# A nanobody interface with a Streptomyces albus ester cyclase

## The starting design

The starting design is a 122-residue nanobody (VHH) that sits against an ester cyclase from *Streptomyces albus*, mainly through its CDR3 loop. All structures and binding outcomes described here are computed, and none is an experimental measurement.

Target sequence: MNDRRFSDLDESVQDELTYNDKVLTRQEYADMIAADIKAVPDLRFDAHLLLTDDDIVACRLWFDCTPTGTLFGQTPTGRRISFGEHVFYRFRAGRIAQVWSLIDRDAVATQLTG

Starting nanobody: QVQLQESGGGLVQAGGSLRLSCAAAGRTNIILAIGWFRQAPGKEREFVGTMLWASGKTYYADSVKGRFIISRDNAKNTVYLQMNSLKPEDTAVYYCAALGLFALLGGVPDYWGQGTQVTVSS

Backbone model:
């Protein structure tokens, strides 16, 4: 059975990784992701660009959702929003060791406030 | 979103070779890596090796380095595990797993196949 699990990163992520230059445990990283996903239960995404060089993967992701909880500091308004994320992953020994993520927070704020 | 199907398992004598296949279907454009794992009865699941999808870069567990080779067929969205110089301790259920690109904060879900049995007789 093929099963997707966002809270179980044991096989995909190092025991500790850097996320935007901060050291996190695997569990702290999983918890951070889970908290944001909870705010956007209808989240859809697509990879608009996916590039690789050696042990680095870089991508541009595009999201569509209607937030039902606080997202990136913004209170939900019932509005449907779309926004981008640029992310770089570096692998070490087959697992993610570094993540750099930049989300278009201004787009989120603008669409939710008005 | 990604479905994986392993095949190619079976019975083989020590010193022999076997090739496993992992066919990926669905939203394969979001796959970052495909890995191989194995689990022998009464043991924890063990990392075998992985391949980054786009670059083809591979990583192997020390226990299989030099004996196992991961390769792929881009036209068929299929990753292979060529297992050479097999030993009885390689006996296990072998799983492929895809590390998928996801969402917010760079989250990466795992997608797993159902597994295929490899038995190495002495």
């Amino acid at each position: 059975m093929n099963d997707r699990r966002f809270s179980d990163l044991d096989e995909s992520v190092q025991d500790e990784l850097t996320y935007n230059d901060k050291v996190l445990t695997r569990q702290e990283y999983a918890d951070m992701i889970a908290a944001d996903i909870k705010a956007v239960p209808d989240l859809r995404f697509d990879a608009h660009l996916l590039l690789t060089d050696d042990d680095i993967v870089a991508c541009r992701l595009w999201f569509d959702c209607t937030p039902t909880g606080t997202l990136f500091g913004q209170t939900p308004t019932g509005r449907r929003i779309s926004f981008g994320e640029h992310v770089f992953y570096r692998f070490r020994a087959g697992r993610i060791a570094q993540v750099w993520s930049l989300i278009d927070r201004d787009a989120v704020a603008t669409q939710l406030t008005g | 979103q990604v479905q994986l199907q392993e095949s190619g398992g079976g019975l083989v004598q020590a010193g022999g070779s076997l090739r496993l296949s992992c066919a990926a279907a669905g939203r394969t454009n979001i796959i970052l890596a495909i890995g191989w794992f194995r689990q022998a009865p009464g043991k924890e699941r063990e990392f075998v090796g992985t391949m980054l999808w786009a670059s083809g870069k591979t990583y192997y567990a020390d226990s299989v380095k030099g004996r196992f080779i991961i390769s792929r067929d881009n036209a068929k969205n299929t990753v292979y595990l060529q297992m050479n110089s097999l030993k009885p301790e390689d006996t296990a259920v072998y799983y492929c797993a895809a590390l998928g690109l996801f969402a917010l904060l760079g989250g990466v879900p795992d997608y797993w196949g159902q597994g295929t049995q490899v038995t190495v007789s002495s």

Numbering runs sequentially along each chain, not by an antibody scheme. In CDR3, Leu101 through Leu105 lie in a largely hydrophobic pocket lined by target residues including Ile33, Ile37, Phe45, Leu61 and Phe63. The backbone of binder Leu105 and Gly106 supplies hydrogen bonds to target Tyr29, Glu85 and Tyr89. CDR1 meets target Phe45 and Asp46, CDR2 covers target Thr52 to Asp55 and Phe91 to Gly94, and the framework contacts target Glu11. Each trial modifies the best design so far, called the parent, and is compared with it.

## CDR3 in the pocket

Trial 1 combines K57Y in CDR2 with F102H in CDR3, and predicted affinity is lower. In the parent, Lys57 forms a salt bridge with target Asp54, and Phe102 rests against target Ile37 and Phe45. The variant cannot be placed reliably, so its contacts are unknown and neither change can be singled out.

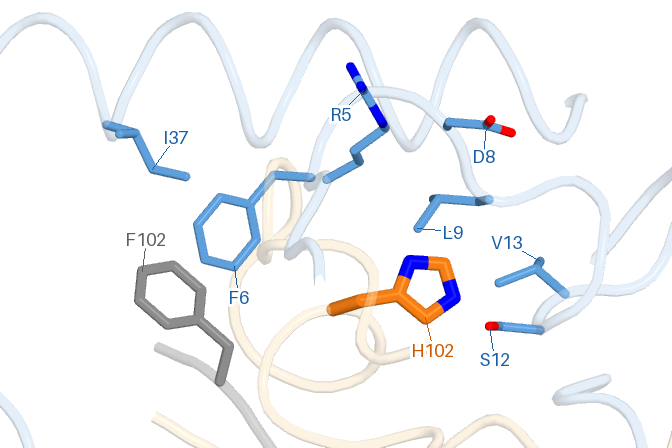
F102H is overlaid on the parent's pose, with the old side chain gray, the new one orange and target residues, including Phe6, Leu9 and Ile37, blue. Dashes in these pictures mark polar contacts in a single prediction; only those that persist from model to model count as bonds in the text.

Trial 2 makes F102G alone, and the design is far more likely to bind, by the model. Glycine gives up the ring's packing and only grazes target Leu43, Phe45, Leu61 and Phe63, while the backbone of binder Gly107 gains a hydrogen bond to target Tyr29. Binder Arg27 trades its salt bridge for packing against target Phe45. Less bulk or more backbone freedom may let the loop settle better. This variant becomes the parent.

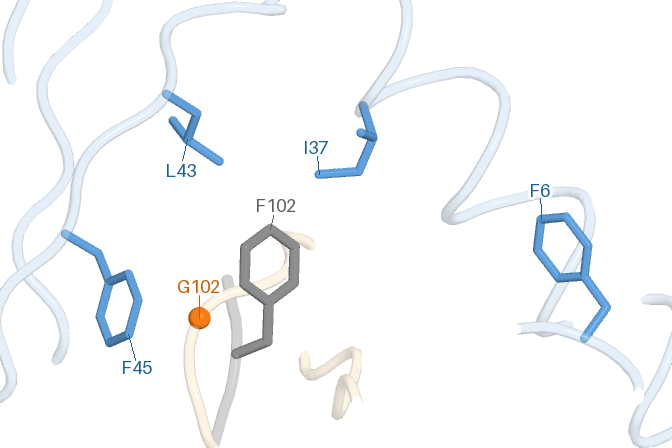
F102G is shown with target Phe6, Ile37, Leu43 and Phe45.

Trial 3 pairs G102P with L105I, and predicted affinity is far lower. The parent's Leu105 contacts target Tyr19, Met32 and Ile33 and bonds through its backbone to Tyr29 and Glu85, but no dependable pose emerges for the variant. Proline and β-branched isoleucine both restrict the backbone, so either could distort the loop.

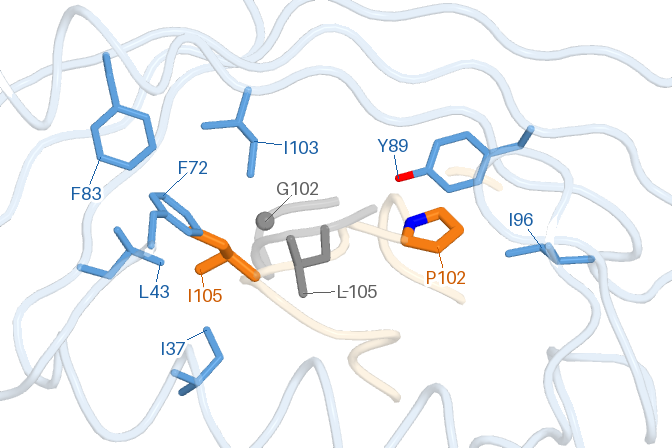
G102P and L105I are overlaid on the parent's pose, with target residues including Ile37, Phe72, Phe83 and Tyr89.

Trial 4 introduces S55N in CDR2 and L101P in CDR3, leaving predicted affinity about the same. Asn55 reaches further than serine, resting on target Thr52 and hydrogen-bonding to the Asp54 backbone. Pro101 keeps leucine's contact with target Leu61 but loses Tyr89. The gain and loss may offset each other, and the parent is retained.

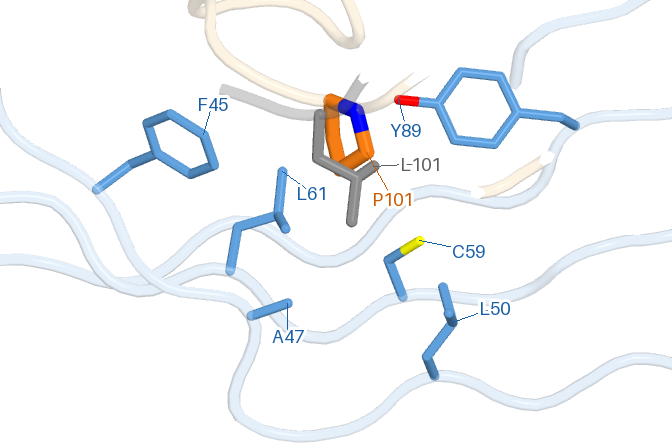
L101P is shown with target residues including Cys59, Leu61 and Tyr89.

## CDR2 and the pocket wall

Trial 5 tests Y59P in CDR2, which makes the design less likely to bind, by the model. Tyr59 lies against the target loop at Ala93 and Gly94, which proline scarcely reaches. Losing the ring's broad surface is a plausible cause, although proline may also strain the binder's backbone.

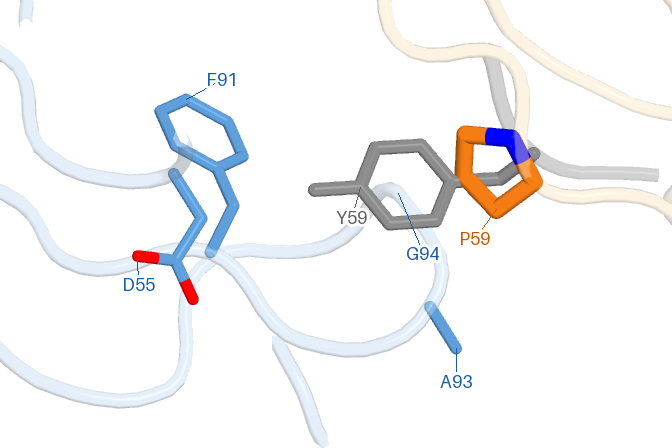
Y59P is shown with target Asp55, Phe91, Ala93 and Gly94.

With Y59G and L101F together in trial 6, predicted affinity is far lower. Glycine all but abandons target Ala93 and Gly94. Phe101 adds target Phe45, Leu50 and Cys59 to leucine's contacts, but binder Arg27 and Leu99 lose their packing against target Phe45 and Phe91, respectively. The larger ring may crowd its neighbours, though the two changes are not separated here.

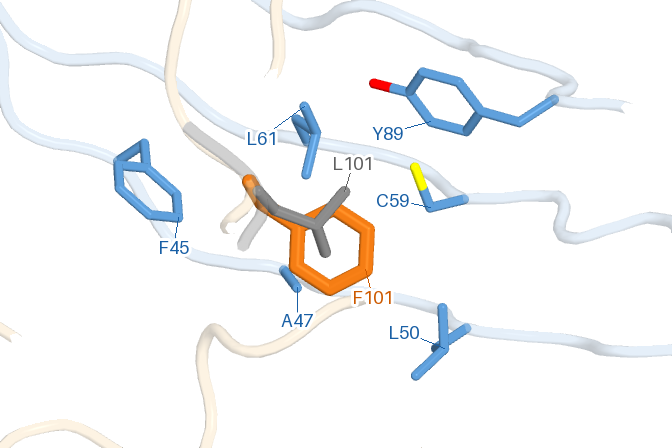
L101F is shown with target residues including Phe45, Leu50 and Cys59.

## CDR3 and the interface rim

Trial 7 makes G102D, and predicted affinity is lower. Aspartate settles against target Phe45, while binder Arg27 leaves that ring and pairs with target Asp46. A carboxylate is costly to remove from water, and an aromatic neighbour probably offers little compensation. The loss of glycine's flexibility may also matter.

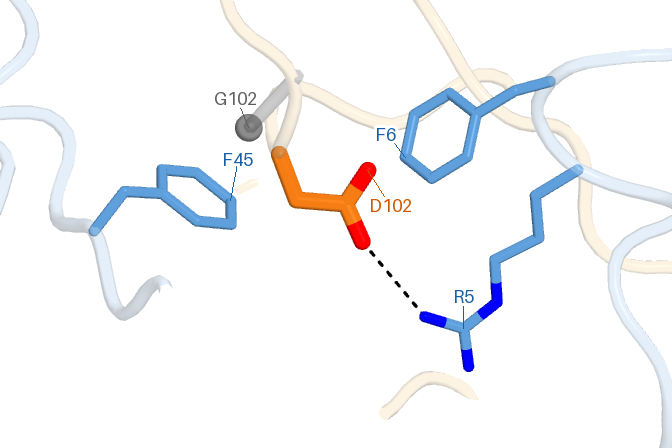
G102D is shown with target Arg5, Phe6 and Phe45.

In trial 8, P109Y near the end of CDR3 leaves the nanobody less likely to bind, by the model. Proline has no consistent target contact, whereas tyrosine meets target Glu11 and Ser12. The pose shifts and new hydrogen bonds form, but binder Leu99 loses target Ser12 and binder Leu101 loses target Tyr89. The rim contacts seem to come at the expense of existing packing.

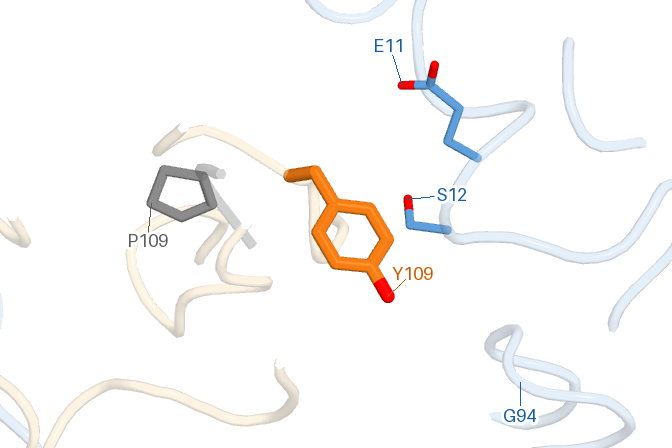
P109Y is shown with target Glu11, Ser12 and Gly94, with the parent overlaid on the new pose.

Trial 9 combines K57H with L101F, giving lower predicted affinity. Histidine, shorter than lysine and mostly uncharged, loses the salt bridge to target Asp54. Phe101 again touches more of the pocket than leucine does, now including target Ala47. The lost charge pair, crowding by the ring or both could be responsible.

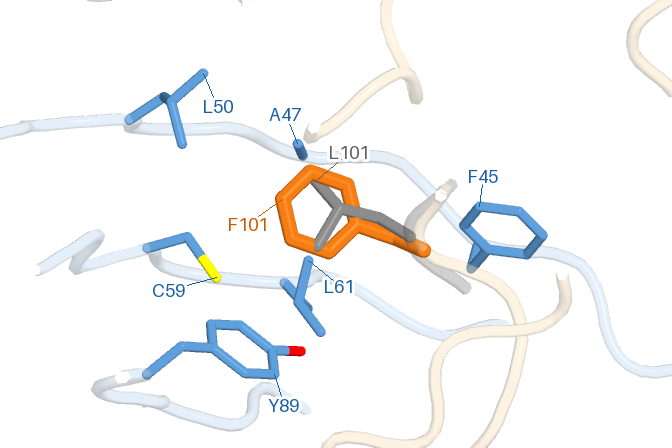
L101F is shown with target residues including Phe45, Ala47 and Leu61.

## CDR1 and the adjoining strands

Trial 10 places R27W in CDR1, and the model rates the variant less likely to bind. Arginine lies along target Phe45 and hydrogen-bonds to its backbone, while tryptophan makes only glancing contact. This strand edge appears to suit a long, flexible hydrogen-bond donor better than a rigid ring.

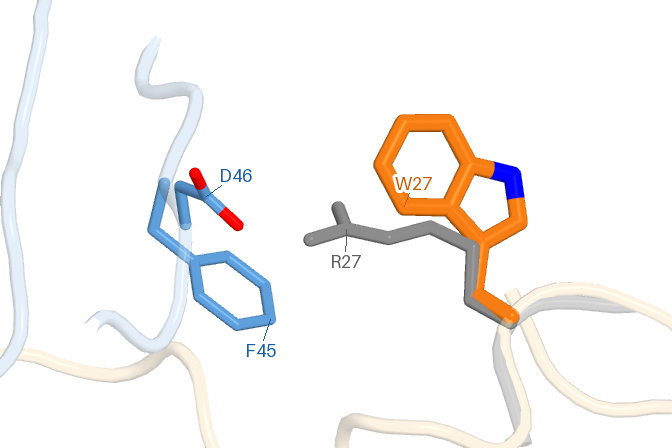
R27W is shown with target Phe45 and Asp46.

Trial 11 joins A54G in CDR2 with L101T in CDR3, and predicted affinity is higher. Thr101 keeps contact with target Leu61, adds Cys59 and replaces packing against Tyr89 with a hydrogen bond. Its methyl and hydroxyl groups plausibly match this partly polar wall. Gly54 largely releases target Thr52, while binder Ser55 takes up that contact and bonds to the backbone of target Asp54. Either change may supply the gain, and both join F102G in the new parent.

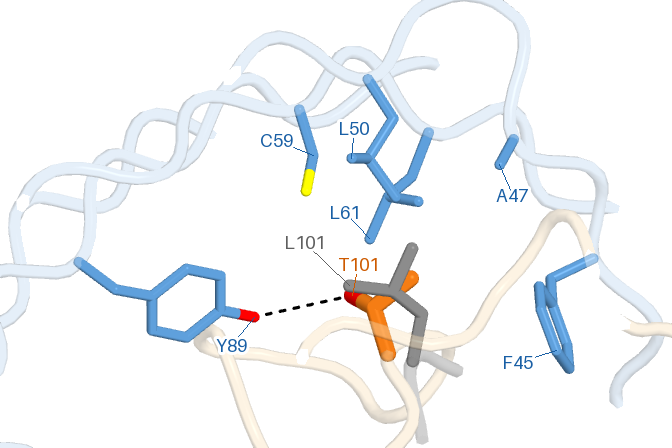
L101T is shown with target residues including Cys59, Leu61 and Tyr89.

## The rim around target Glu11 and Gly94

Trial 12 applies P109Y to this parent, and predicted affinity is lower. Proline here touches target Phe6, a contact that tyrosine exchanges for Glu11 and Ser12. As in trial 8, hydrogen bonds appear elsewhere while established packing is lost: binder Arg27, Leu32 and Leu99 no longer rest against target Phe45, Leu50 and Ser12, respectively. The repetition suggests that tyrosine here disturbs the wider fit.

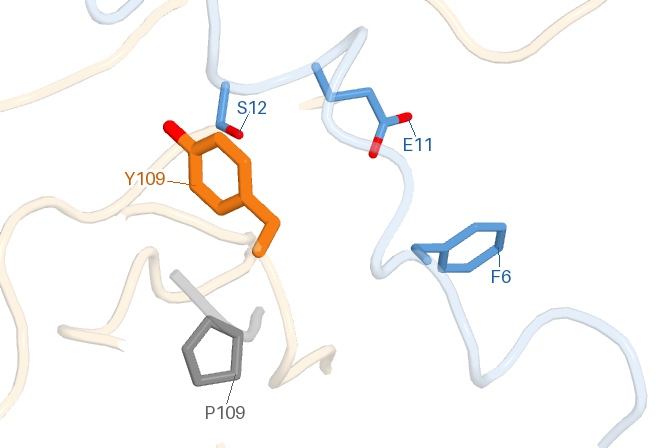
P109Y is shown with target Phe6, Glu11 and Ser12, with the parent overlaid on the new pose.

Trial 13 brings together I30V in CDR1 and Y59R in CDR2, and the design is far less likely to bind, by the model. Binder position 30 moves from target Phe45 to Ala47. Arg59 gives up tyrosine's contacts with target Phe91, Ala93 and Gly94 and forms a salt bridge with Glu11, which binder Arg45 loses. It also lies near the like charge of target Arg95. Lost packing and repulsion may both contribute, but neither change is isolated.

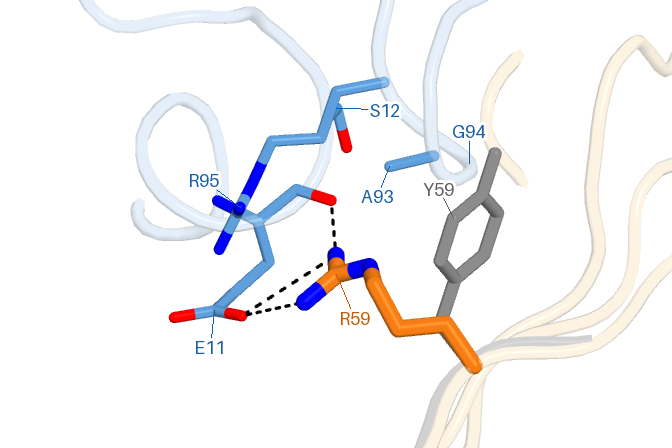
Y59R is shown with target residues including Glu11, Gly94 and Arg95, with the parent overlaid on the new pose.

R27D and Y59F make up trial 14, where predicted affinity is lower. Phe59 preserves tyrosine's contacts, whereas Asp27 loses arginine's hold on target Phe45 and finds no stable partner. The contacts point toward R27D, which puts a short acid where arginine can pair with target Asp46, although a cost from Y59F is not excluded.

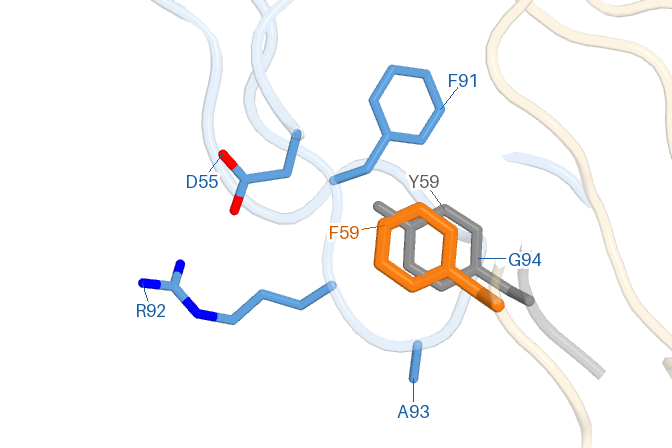
Y59F is shown with target residues including Phe91, Ala93 and Gly94.

## The tip and base of CDR3

Trial 15 makes L105E, and the design is about as likely to bind as the parent, by the model. Glutamate keeps the backbone hydrogen bonds to target Tyr29 and Glu85 and adds a side-chain bond to Tyr19, but it loses Ile33 and approaches the negative charge of Asp36. These effects may cancel, and binder Leu105 stays.

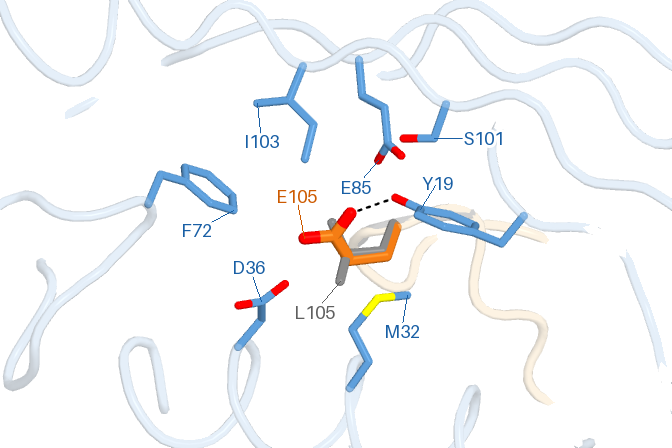
L105E is shown with target residues including Tyr19, Met32, Asp36 and Glu85.

Trial 16 pairs S55M with G102P, and predicted affinity is far lower. The parent's Ser55 contacts target Thr52 and bonds to the Asp54 backbone, and methionine lacks its hydroxyl. The variant's placement is too uncertain to assign contacts. Trial 3 shares both Pro102 and this behaviour, which casts suspicion on the proline without isolating it.

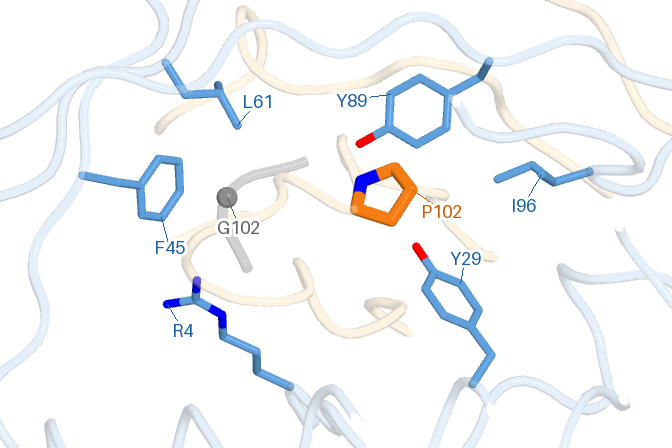
G102P is overlaid on the parent's pose, with target residues including Tyr29, Phe45, Leu61 and Tyr89.

Trial 17 combines S55N with D110R at the base of CDR3, and predicted affinity is higher. Asn55 makes the same contacts as serine. Asp110 pairs with target Arg5 in the parent, whereas Arg110 lies against target Glu11 and hydrogen-bonds to its backbone and to Ser12. Arginine's reach and donor groups are the likelier explanation, but D110R is not tested alone. Both changes are kept.

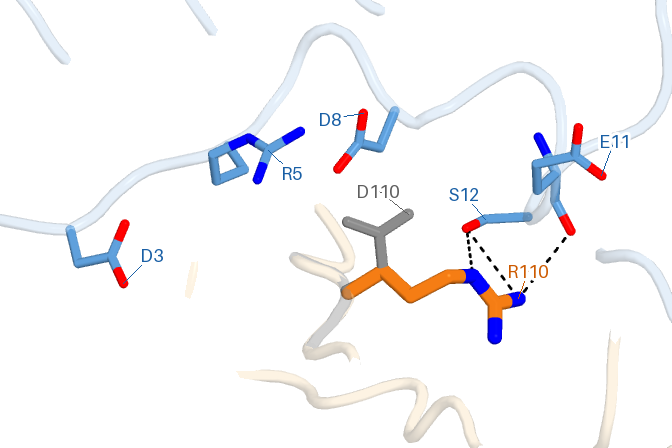
D110R is shown with target Asp3, Arg5, Asp8, Glu11 and Ser12.

## The resulting interface

The best design is that of trial 17, carrying A54G, S55N, L101T, F102G and D110R. Its predicted affinity is far higher than that of the starting design, and its interface is modelled with confidence.

Final nanobody: QVQLQESGGGLVQAGGSLRLSCAAAGRTNIILAIGWFRQAPGKEREFVGTMLWGNGKTYYADSVKGRFIISRDNAKNTVYLQMNSLKPEDTAVYYCAALGTGALLGGVPRYWGQGTQVTVSS

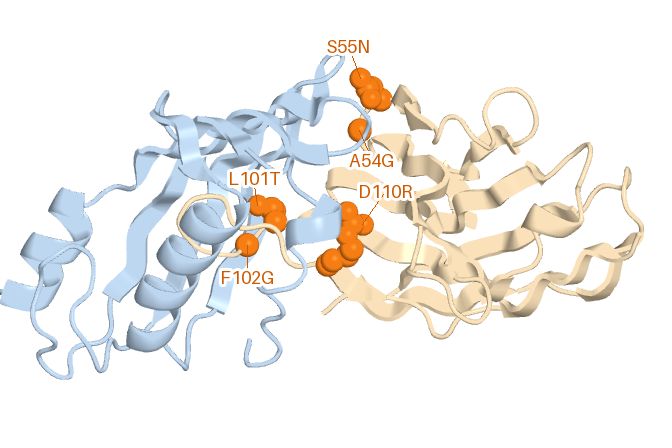
The whole final complex shows the target in pale blue, the binder in pale orange and the side chains that differ from the start as orange spheres.

Against this target, the predictions favor a CDR3 that fills the pocket with nonpolar side chains at Leu104, Leu105 and Val108, while the backbone of positions 105 to 107 bonds to target Tyr29, Glu85 and Tyr89. Glycine at binder position 102 is the clearest preference, being the only change that raises predicted affinity on its own. Position 101 appears to suit a compact residue such as threonine, and position 105 tolerates glutamate with its backbone bonds intact.

Around the pocket, the favored binder has Arg27 at target Phe45 and Asp46, Lys57 beside target Asp54, and an aromatic ring at position 59 over target Phe91, Ala93 and Gly94. It also has Gly54 beside a small hydrogen-bonding residue at 55, and Arg110 at target Glu11 and Ser12. The evidence for binder positions 54, 55, 57, 101 and 110 comes only from paired changes.

The predictions disfavor aspartate at binder position 102, tyrosine at 109, tryptophan at 27 and removal of the ring at 59. Proline at 102 and phenylalanine at 101 also fare poorly in every combination tried. Larger side chains that add local contacts repeatedly accompany lower predicted affinity, so each change is best judged by what it does to the whole interface.